Tuning a nanobody against a bacterial DUF4325 protein

The target is a bacterial DUF4325 domain-containing protein, possibly just one domain of it. Its binding site combines glycine-rich loops with helices bearing serines and acidic residues. The binder is a nanobody of 121 residues.

Target sequence: MSKIDISKDFSEYPAGRYRVDGEYSGEVFREDLLVPNLLKSDVVEIVFDGSMGYGSSFLEEAFGGLVRLGKFTKEILHQKLSLKYKEDPYLIEEVWHYIDSAKVQA

Starting nanobody: EVQLVESGGGLVQPGGSLTLSCAASGSSISNYLMAWYRQAPGKKRELVAGITPRGKPFYMDSVKGRFTISRDNAKNSVYLQMNSLRAEDTAVYYCTADNYSSAYGPGISYWGQGTLVTVSS

Computed backbone of the complex, before any changes:
Amino acid sequence: MSKIDISKDFSEYPAGRYRVDGEYSGEVFREDLLVPNLLKSDVVEIVFDGSMGYGSSFLEEAFGGLVRLGKFTKEILHQKLSLKYKEDPYLIEEVWHYIDSAKVQA
Amino acid sequence: EVQLVESGGGLVQPGGSLTLSCAASGSSISNYLMAWYRQAPGKKRELVAGITPRGKPFYMDSVKGRFTISRDNAKNSVYLQMNSLRAEDTAVYYCTADNYSSAYGPGISYWGQGTLVTVSS
């Protein structure tokens, strides 16, 4: 099992969608941290606590992008991701919504 | 849709001050995470400051104590007060709006066109 603590392992201020938006954007998080951990571990725990907060563009790009780009299926992600956010459990529902509603791009 | 227009950029001497404004239209910004990004020539775009719907500001370390972000939801606007400006603050500054947690949203960021700030003798 791998663990990603976003505030400690990535940024206290994750923001933006694409790599061109900045080094703490959703694309950077997905490609540089999230995907490598998902490939090497059966379960990846993600801790959202400790960061300032999350914009929807960051969350959709990081998590919805896993499905949209064809890297993982939503069924596999439900088995592999463990999402933790004590301060705001509604954010966890938002993340699963992006995963579950994403459509694979050709 | 949210449309964002930045203003207030210009030429300023080191140690000087400048206020950037971001006027929003199309929808209220009251439930949006608002932020300022900047991009200097040849550099990656970087977050400068943000402010939550409830008014909690946050800053990158390089601007803490010098920059202040604020919002005025009645005027549908966001501001960046920049004090003690340095040459390394020279960049195009962009205002952004993003849906903020706990409510389902489309996962879309809105960007303004940018306003240039030049800090030079």

Numbering is sequential along each chain and follows no antibody scheme. At the start, the nanobody's third binding loop, CDR3, lies across target Gly55 to Ser57 and reaches the helix carrying Glu93 to Tyr98. CDR2 meets target Tyr13 and Met52, while the framework contacts target Tyr13, Gly16 and Asp21.

Every structure here, and every gain, loss or lack of change, is a computational estimate rather than a measurement. Each mutant is compared with the parent sequence, the best design so far, and only improvements are carried forward.

Binder Phe58, in CDR2, rests against target Tyr13 and Met52. Does the phenylalanine 58 to aspartate mutant outperform the parent sequence at binding?

Prediction: No, it underperforms. No reliable bound arrangement emerges, probably because a small charged group cannot replace a ring against these largely nonpolar side chains.

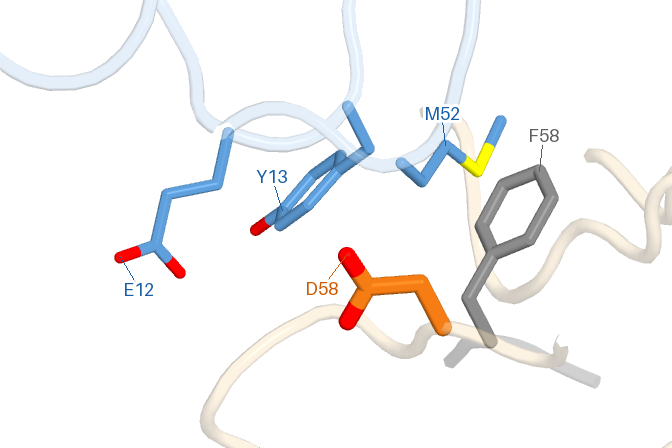
Phenylalanine 58 to aspartate near target Glu12, Tyr13 and Met52, with the old side chain gray, the new one orange and target residues blue. Only one of the repeated predictions is pictured each time, with dashes for its possible hydrogen bonds; the description keeps to bonds found in a majority of the models.

The backbone of binder Gly107, in CDR3, hydrogen-bonds to target Arg17. Is binding worse or better with glycine 107 to tyrosine?

Prediction: Worse. The nanobody's placement becomes uncertain. A ring may not fit where the backbone approaches the target so closely.

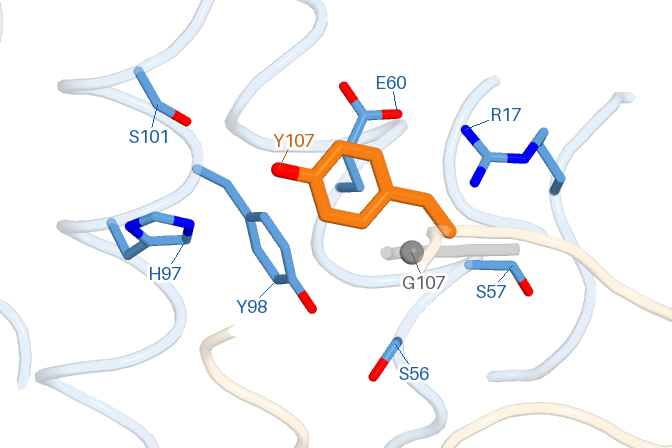
Glycine 107 to tyrosine, with target residues including Arg17, Glu60 and Tyr98.

Binder Ser109, in CDR3, only grazes target Ser57. Would you expect serine 109 to threonine to loosen the binder's hold?

Prediction: No, the hold is about the same. Thr109 gains a hydrogen bond to target Ser57 while binder Tyr104 loses one to target Glu93, and the two changes may cancel.

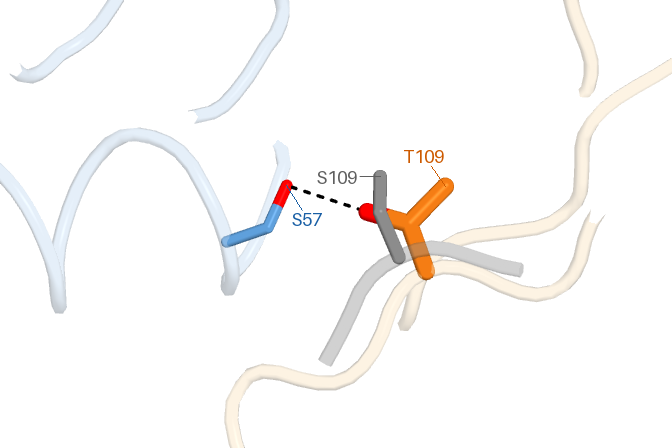
Serine 109 to threonine beside target Ser57.

The parent sequence keeps Ser109 and its light contact with target Ser57. If you introduce serine 109 to arginine, does binding go down?

Prediction: Yes, it drops, and the complex is poorly defined. Since threonine is tolerated, arginine's length or charge is the likely difficulty.

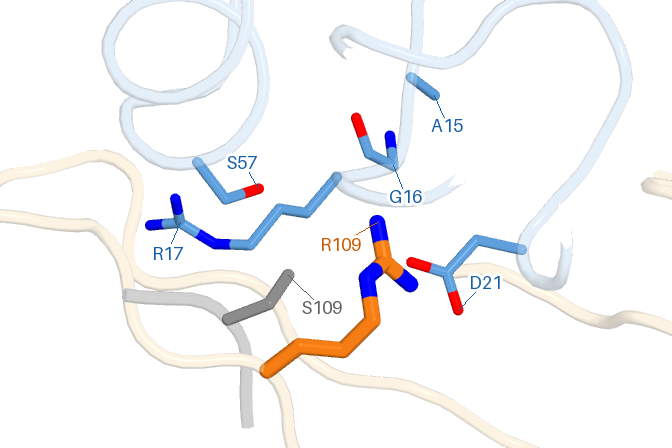
Serine 109 to arginine, with target residues including Arg17, Asp21 and Ser57.

Return to binder Gly107 and its backbone bond to target Arg17. True or false: glycine 107 to phenylalanine would boost affinity.

Prediction: False; affinity falls sharply, with no dependable placement. Both aromatic replacements do harm, which suggests a shortage of room.

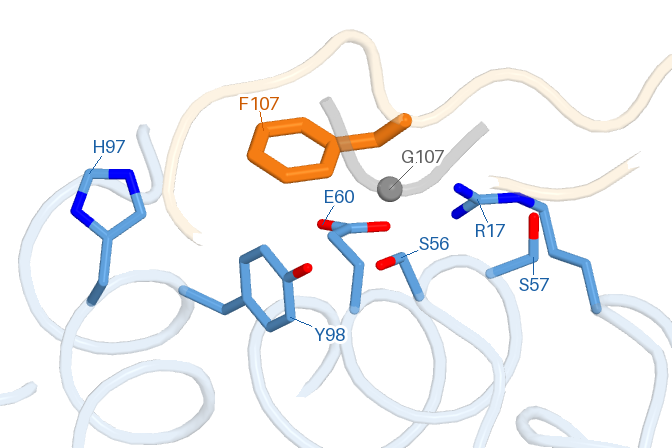
Glycine 107 to phenylalanine, with target residues including Arg17, Glu60 and Tyr98.

Binder Tyr59, in CDR2, brushes target Tyr13. Does the tyrosine 59 to glycine mutant outperform the parent sequence?

Prediction: No, it underperforms, and its position on the target is unclear. So faint a contact hardly explains the loss, though glycine may loosen the strand that presents binder Phe58.

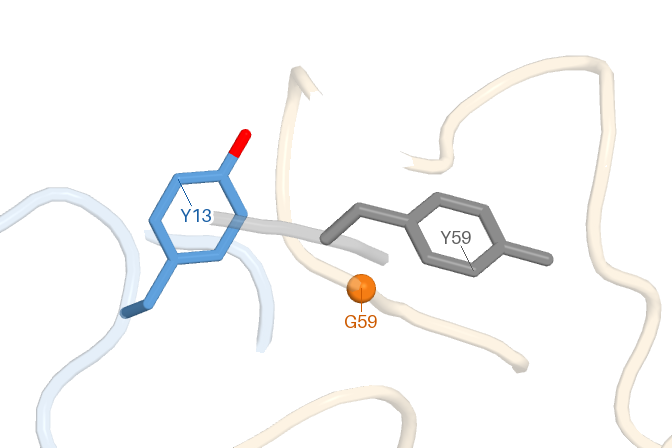
Tyrosine 59 to glycine beside target Tyr13.

Binder Asn99, in CDR3, uses its backbone to hydrogen-bond with the backbone and side chain of target Ser56. Is binding worse or better with asparagine 99 to aspartate?

Prediction: Worse. No trustworthy complex results. The two side chains are similar in size, so the added negative charge may be unwelcome near this acidic site.

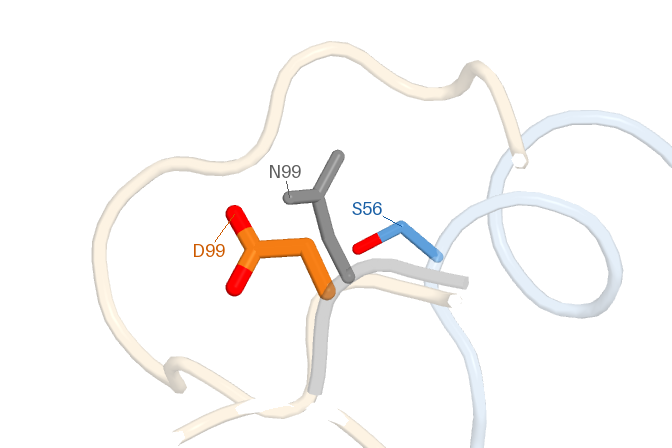
Asparagine 99 to aspartate beside target Ser56.

Binder Asp98, in CDR3, nestles against target Gly55 to Ser57, hydrogen-bonding to the backbones of Ser56 and Ser57 and to the Ser57 hydroxyl. Would you expect aspartate 98 to leucine to loosen the hold?

Prediction: No, the hold is roughly unchanged, but the nanobody sits differently, with Leu98 against target Lys71. The tie therefore does not show that leucine suits the original site, and Asp98 stays.

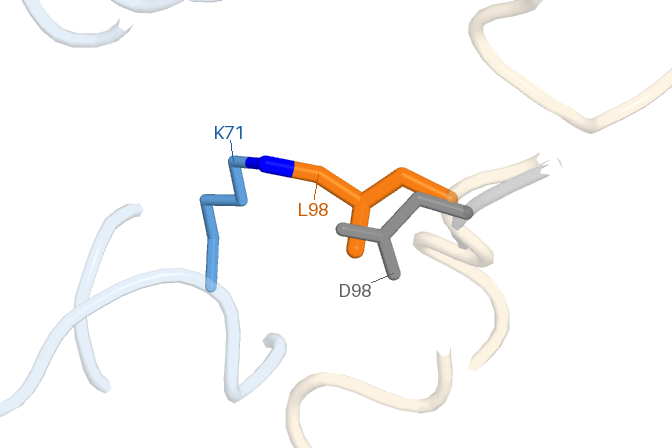
Aspartate 98 to leucine near target Lys71, with the old binder laid onto the new pose.

Binder Ile108, in CDR3, lightly contacts target Arg17 and Ser57. If you introduce isoleucine 108 to proline, does binding go down?

Prediction: Yes, it drops, leaving the binding geometry in doubt. Proline restricts the backbone and may distort the loop beside binder Gly107.

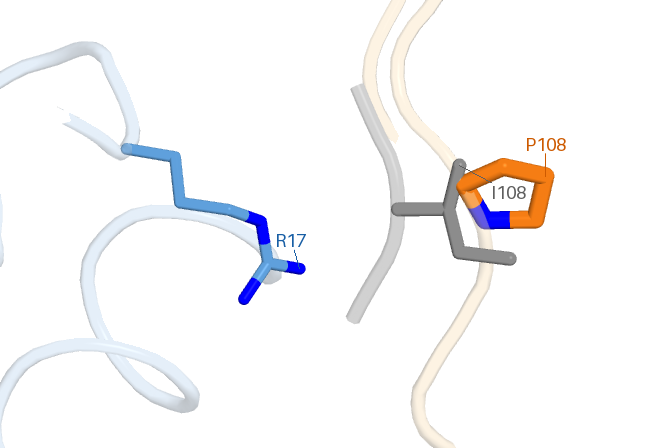
Isoleucine 108 to proline beside target Arg17.

Binder Ala103, in CDR3, just reaches target Glu94. True or false: alanine 103 to serine would boost affinity.

Prediction: True, affinity goes up, and Ser103 joins the parent sequence. It only skims target Ser56 and Glu94, so its contacts do not explain the gain. A hydroxyl may simply suit these polar surroundings.

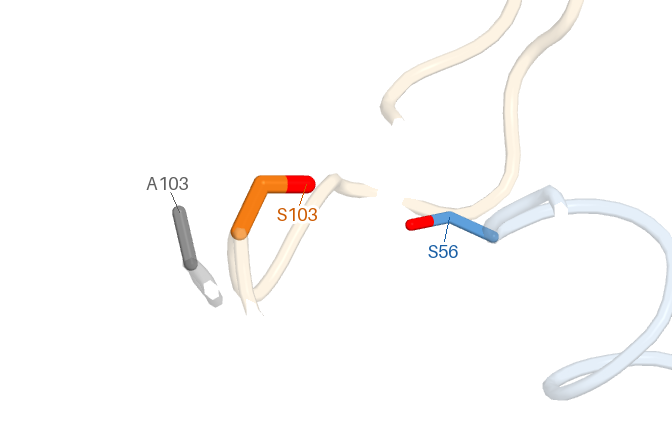
Alanine 103 to serine beside target Ser56.

In this parent sequence, CDR3 residue Ser102 lies against target Tyr90 and hydrogen-bonds to target Asp88 and the Leu91 backbone. Its own backbone bonds to target Glu94. Does the serine 102 to isoleucine mutant outperform its parent?

Prediction: No, it underperforms by a wide margin. Ile102 keeps only the Tyr90 contact. Binder Tyr59 gains a backbone bond to target Tyr13, but binder Tyr100 and Ser101 lose contacts along target Met52 to Tyr54. The small hydroxyl probably helps seat the loop.

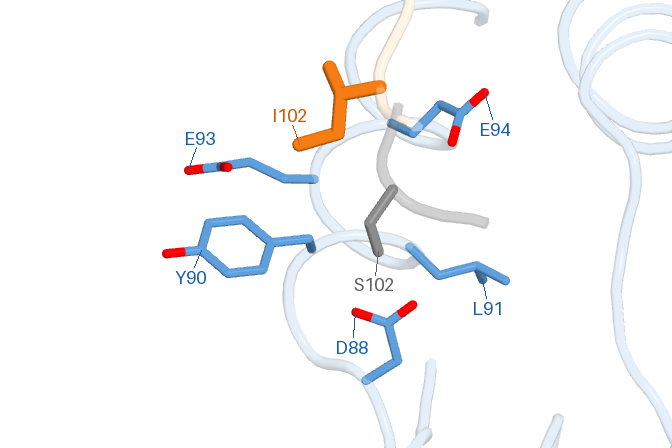
Serine 102 to isoleucine, with target residues including Asp88, Tyr90, Leu91 and Glu94.

Binder Ser102 thus retains its bonds to target Asp88, Leu91 and Glu94. Is binding worse or better with serine 102 to glutamate?

Prediction: Much worse. Glu102 merely grazes target Asp88, and binder Asp98 loses its bond to the target Ser56 backbone. Glutamate is probably too long and may be repelled by the nearby acids.

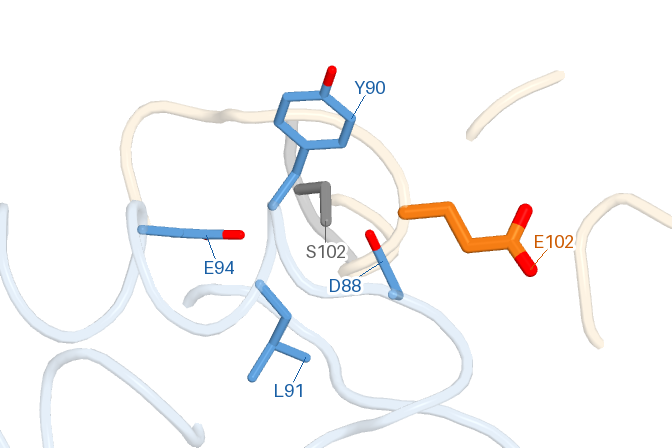
Serine 102 to glutamate near target Asp88, Tyr90, Leu91 and Glu94.

The backbone of binder Gly105, in CDR3, hydrogen-bonds to target Ser56 and Tyr98. Would you expect glycine 105 to histidine to loosen the hold?

Prediction: Yes, it loosens greatly, and the nanobody cannot be placed with confidence. This turn likely needs glycine's small size or flexibility.

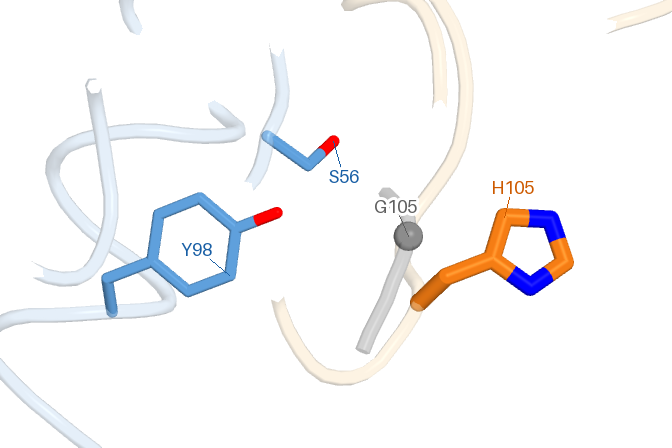
Glycine 105 to histidine near target Ser56 and Tyr98.

Binder Asn99 now makes a backbone-to-backbone hydrogen bond with target Ser56. If you introduce asparagine 99 to glycine, does binding go down?

Prediction: No, it goes up, and Gly99 is carried forward. Its backbone keeps that bond and also bonds to the Ser56 hydroxyl. Binder Leu33 now meets target Gly53, and binder Tyr37 and Leu47 meet target Ala15, although binder Tyr100 and Ser101 lose contacts along target Met52 to Tyr54. Removing the side chain may let the nanobody's body settle closer.

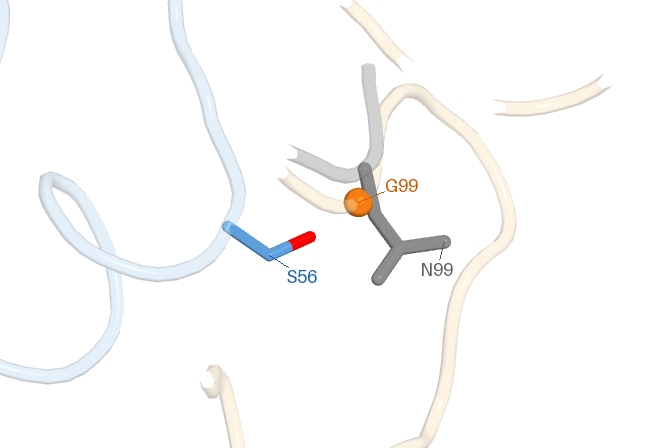
Asparagine 99 to glycine beside target Ser56.

Binder Leu33, in CDR1, now covers target Gly53. True or false: leucine 33 to glycine would boost affinity.

Prediction: False; affinity falls steeply, with no convincing bound structure. Target Gly53 has no side chain, so the binder probably has to supply the bulk for this contact.

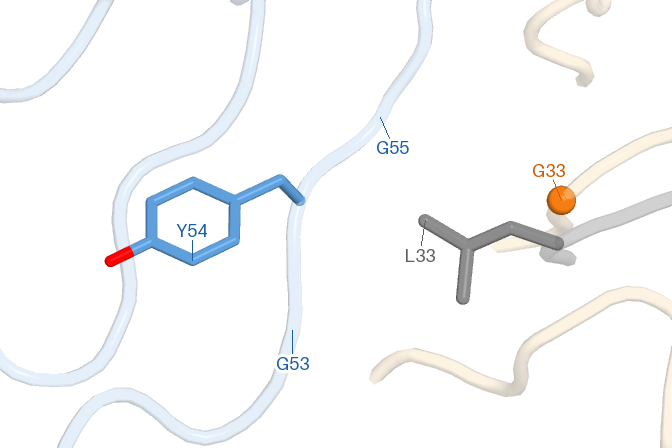
Leucine 33 to glycine near target Gly53, Tyr54 and Gly55.

Binder Asp98 still sits against target Gly55 and hydrogen-bonds to target Ser56 and Ser57. Does the aspartate 98 to threonine mutant outperform the parent sequence?

Prediction: No, it underperforms badly, and its placement is unreliable. A carboxylate suits the exposed backbone NH groups at the start of a helix, which may be why neither threonine nor leucine reliably preserves the original arrangement.

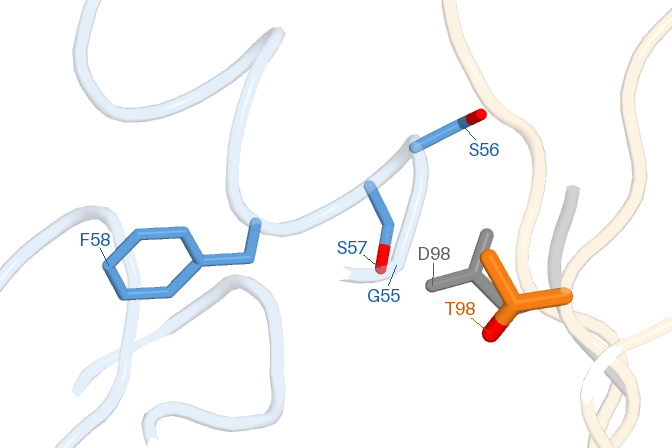
Aspartate 98 to threonine near target Gly55 to Phe58, with the mutant laid onto the earlier design's pose.

Binder Tyr104, in CDR3, hydrogen-bonds to target Glu93 and leans on target His97, to which its backbone also bonds. Is binding worse or better with tyrosine 104 to asparagine?

Prediction: Better, and Asn104 enters the parent sequence. It scarcely contacts His97, but the backbones of binder Ser102 and Gly105 gain bonds to target Glu94 and His97, respectively. A smaller residue may let the loop fit the helix more closely.

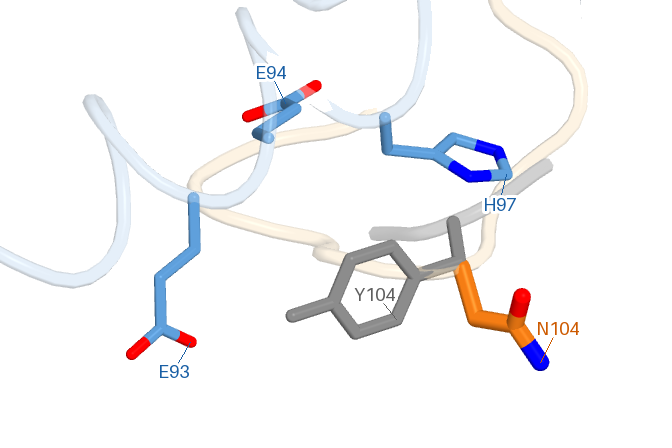
Tyrosine 104 to asparagine near target Glu93, Glu94 and His97.

Binder Tyr100, in CDR3, has only glancing contacts with target Tyr54, Ser56 and Glu94. Would you expect tyrosine 100 to threonine to loosen the hold?

Prediction: Yes, it loosens markedly. Thr100 still brushes Tyr54 and Glu94, but binder Leu33 and Phe58 lose their packing against target Gly53. Binder Asp98 trades packing against target Ser56 for a hydrogen bond. The ring may brace the surrounding interface.

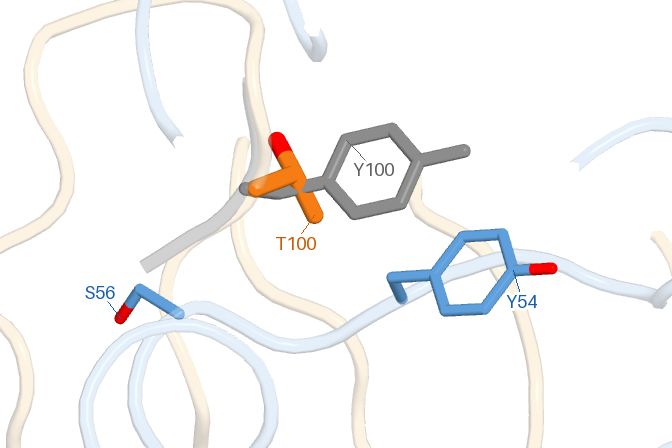
Tyrosine 100 to threonine near target Tyr54 and Ser56.

Binder Lys56, in CDR2, lies along target Met52. If you introduce lysine 56 to phenylalanine, does binding go down?

Prediction: No, it holds about steady, so Lys56 stays. Phe56 meets the same methionine, suggesting that either a ring or lysine's hydrocarbon stem can serve.

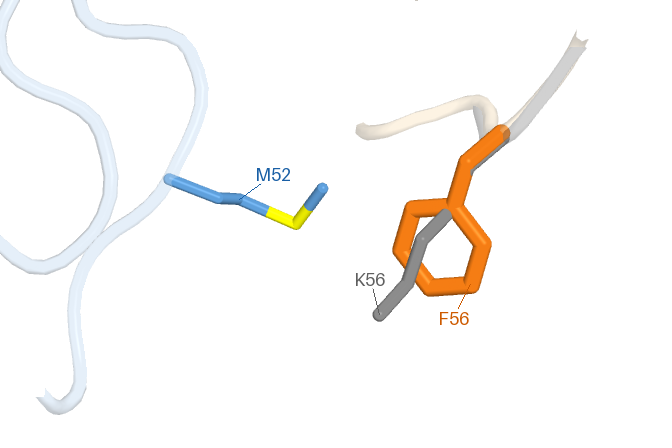
Lysine 56 to phenylalanine beside target Met52.

The best design carries three CDR3 mutations: asparagine 99 to glycine, alanine 103 to serine and tyrosine 104 to asparagine. It is predicted to bind far better than the start, with a confidently modelled interface.

Final nanobody: EVQLVESGGGLVQPGGSLTLSCAASGSSISNYLMAWYRQAPGKKRELVAGITPRGKPFYMDSVKGRFTISRDNAKNSVYLQMNSLRAEDTAVYYCTADGYSSSNGPGISYWGQGTLVTVSS

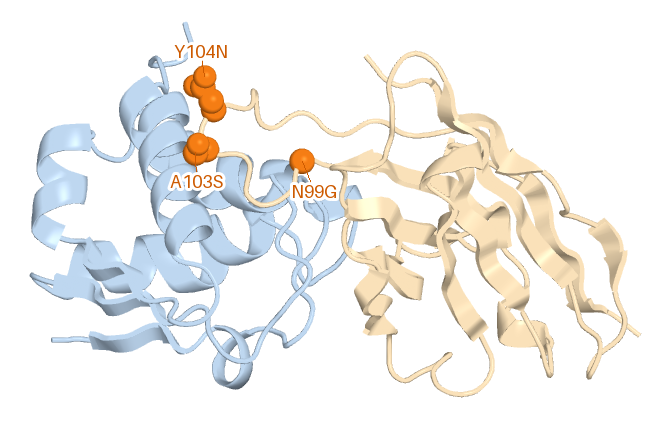
The whole final complex, with the target pale blue, the binder pale orange and side chains that differ from the start as orange spheres.

The predictions favor a binder whose CDR3 backbone lies close to the target. Binder Asp98 anchors it at target Gly55 to Ser57, while binder Gly99, Gly105 and Gly107 make backbone bonds to target Ser56, His97 and Arg17, respectively. Small, uncharged polar residues at binder positions 101 to 104 suit the region around target Asp88 and Glu94. Binder Tyr100 is worth keeping despite its sparse contacts.

Around that loop, the predictions favor nonpolar packing: binder Leu33 against target Gly53, Leu47 against target Ala15, and Phe58 against target Tyr13, Met52 and Gly53. Binder position 56 accepts lysine or phenylalanine. In the framework, which no mutation tests, Tyr37 bonds to the target Gly16 backbone, and target Asp21 forms a salt bridge with binder Arg45 and rests against binder Trp111.

On the binder, the predictions argue against rings at 105 or 107, acids at 58, 99 or 102, isoleucine at 102, proline at 108 and arginine at 109. They also discourage replacing Asp98 or trimming Leu33, Tyr59 or Tyr100.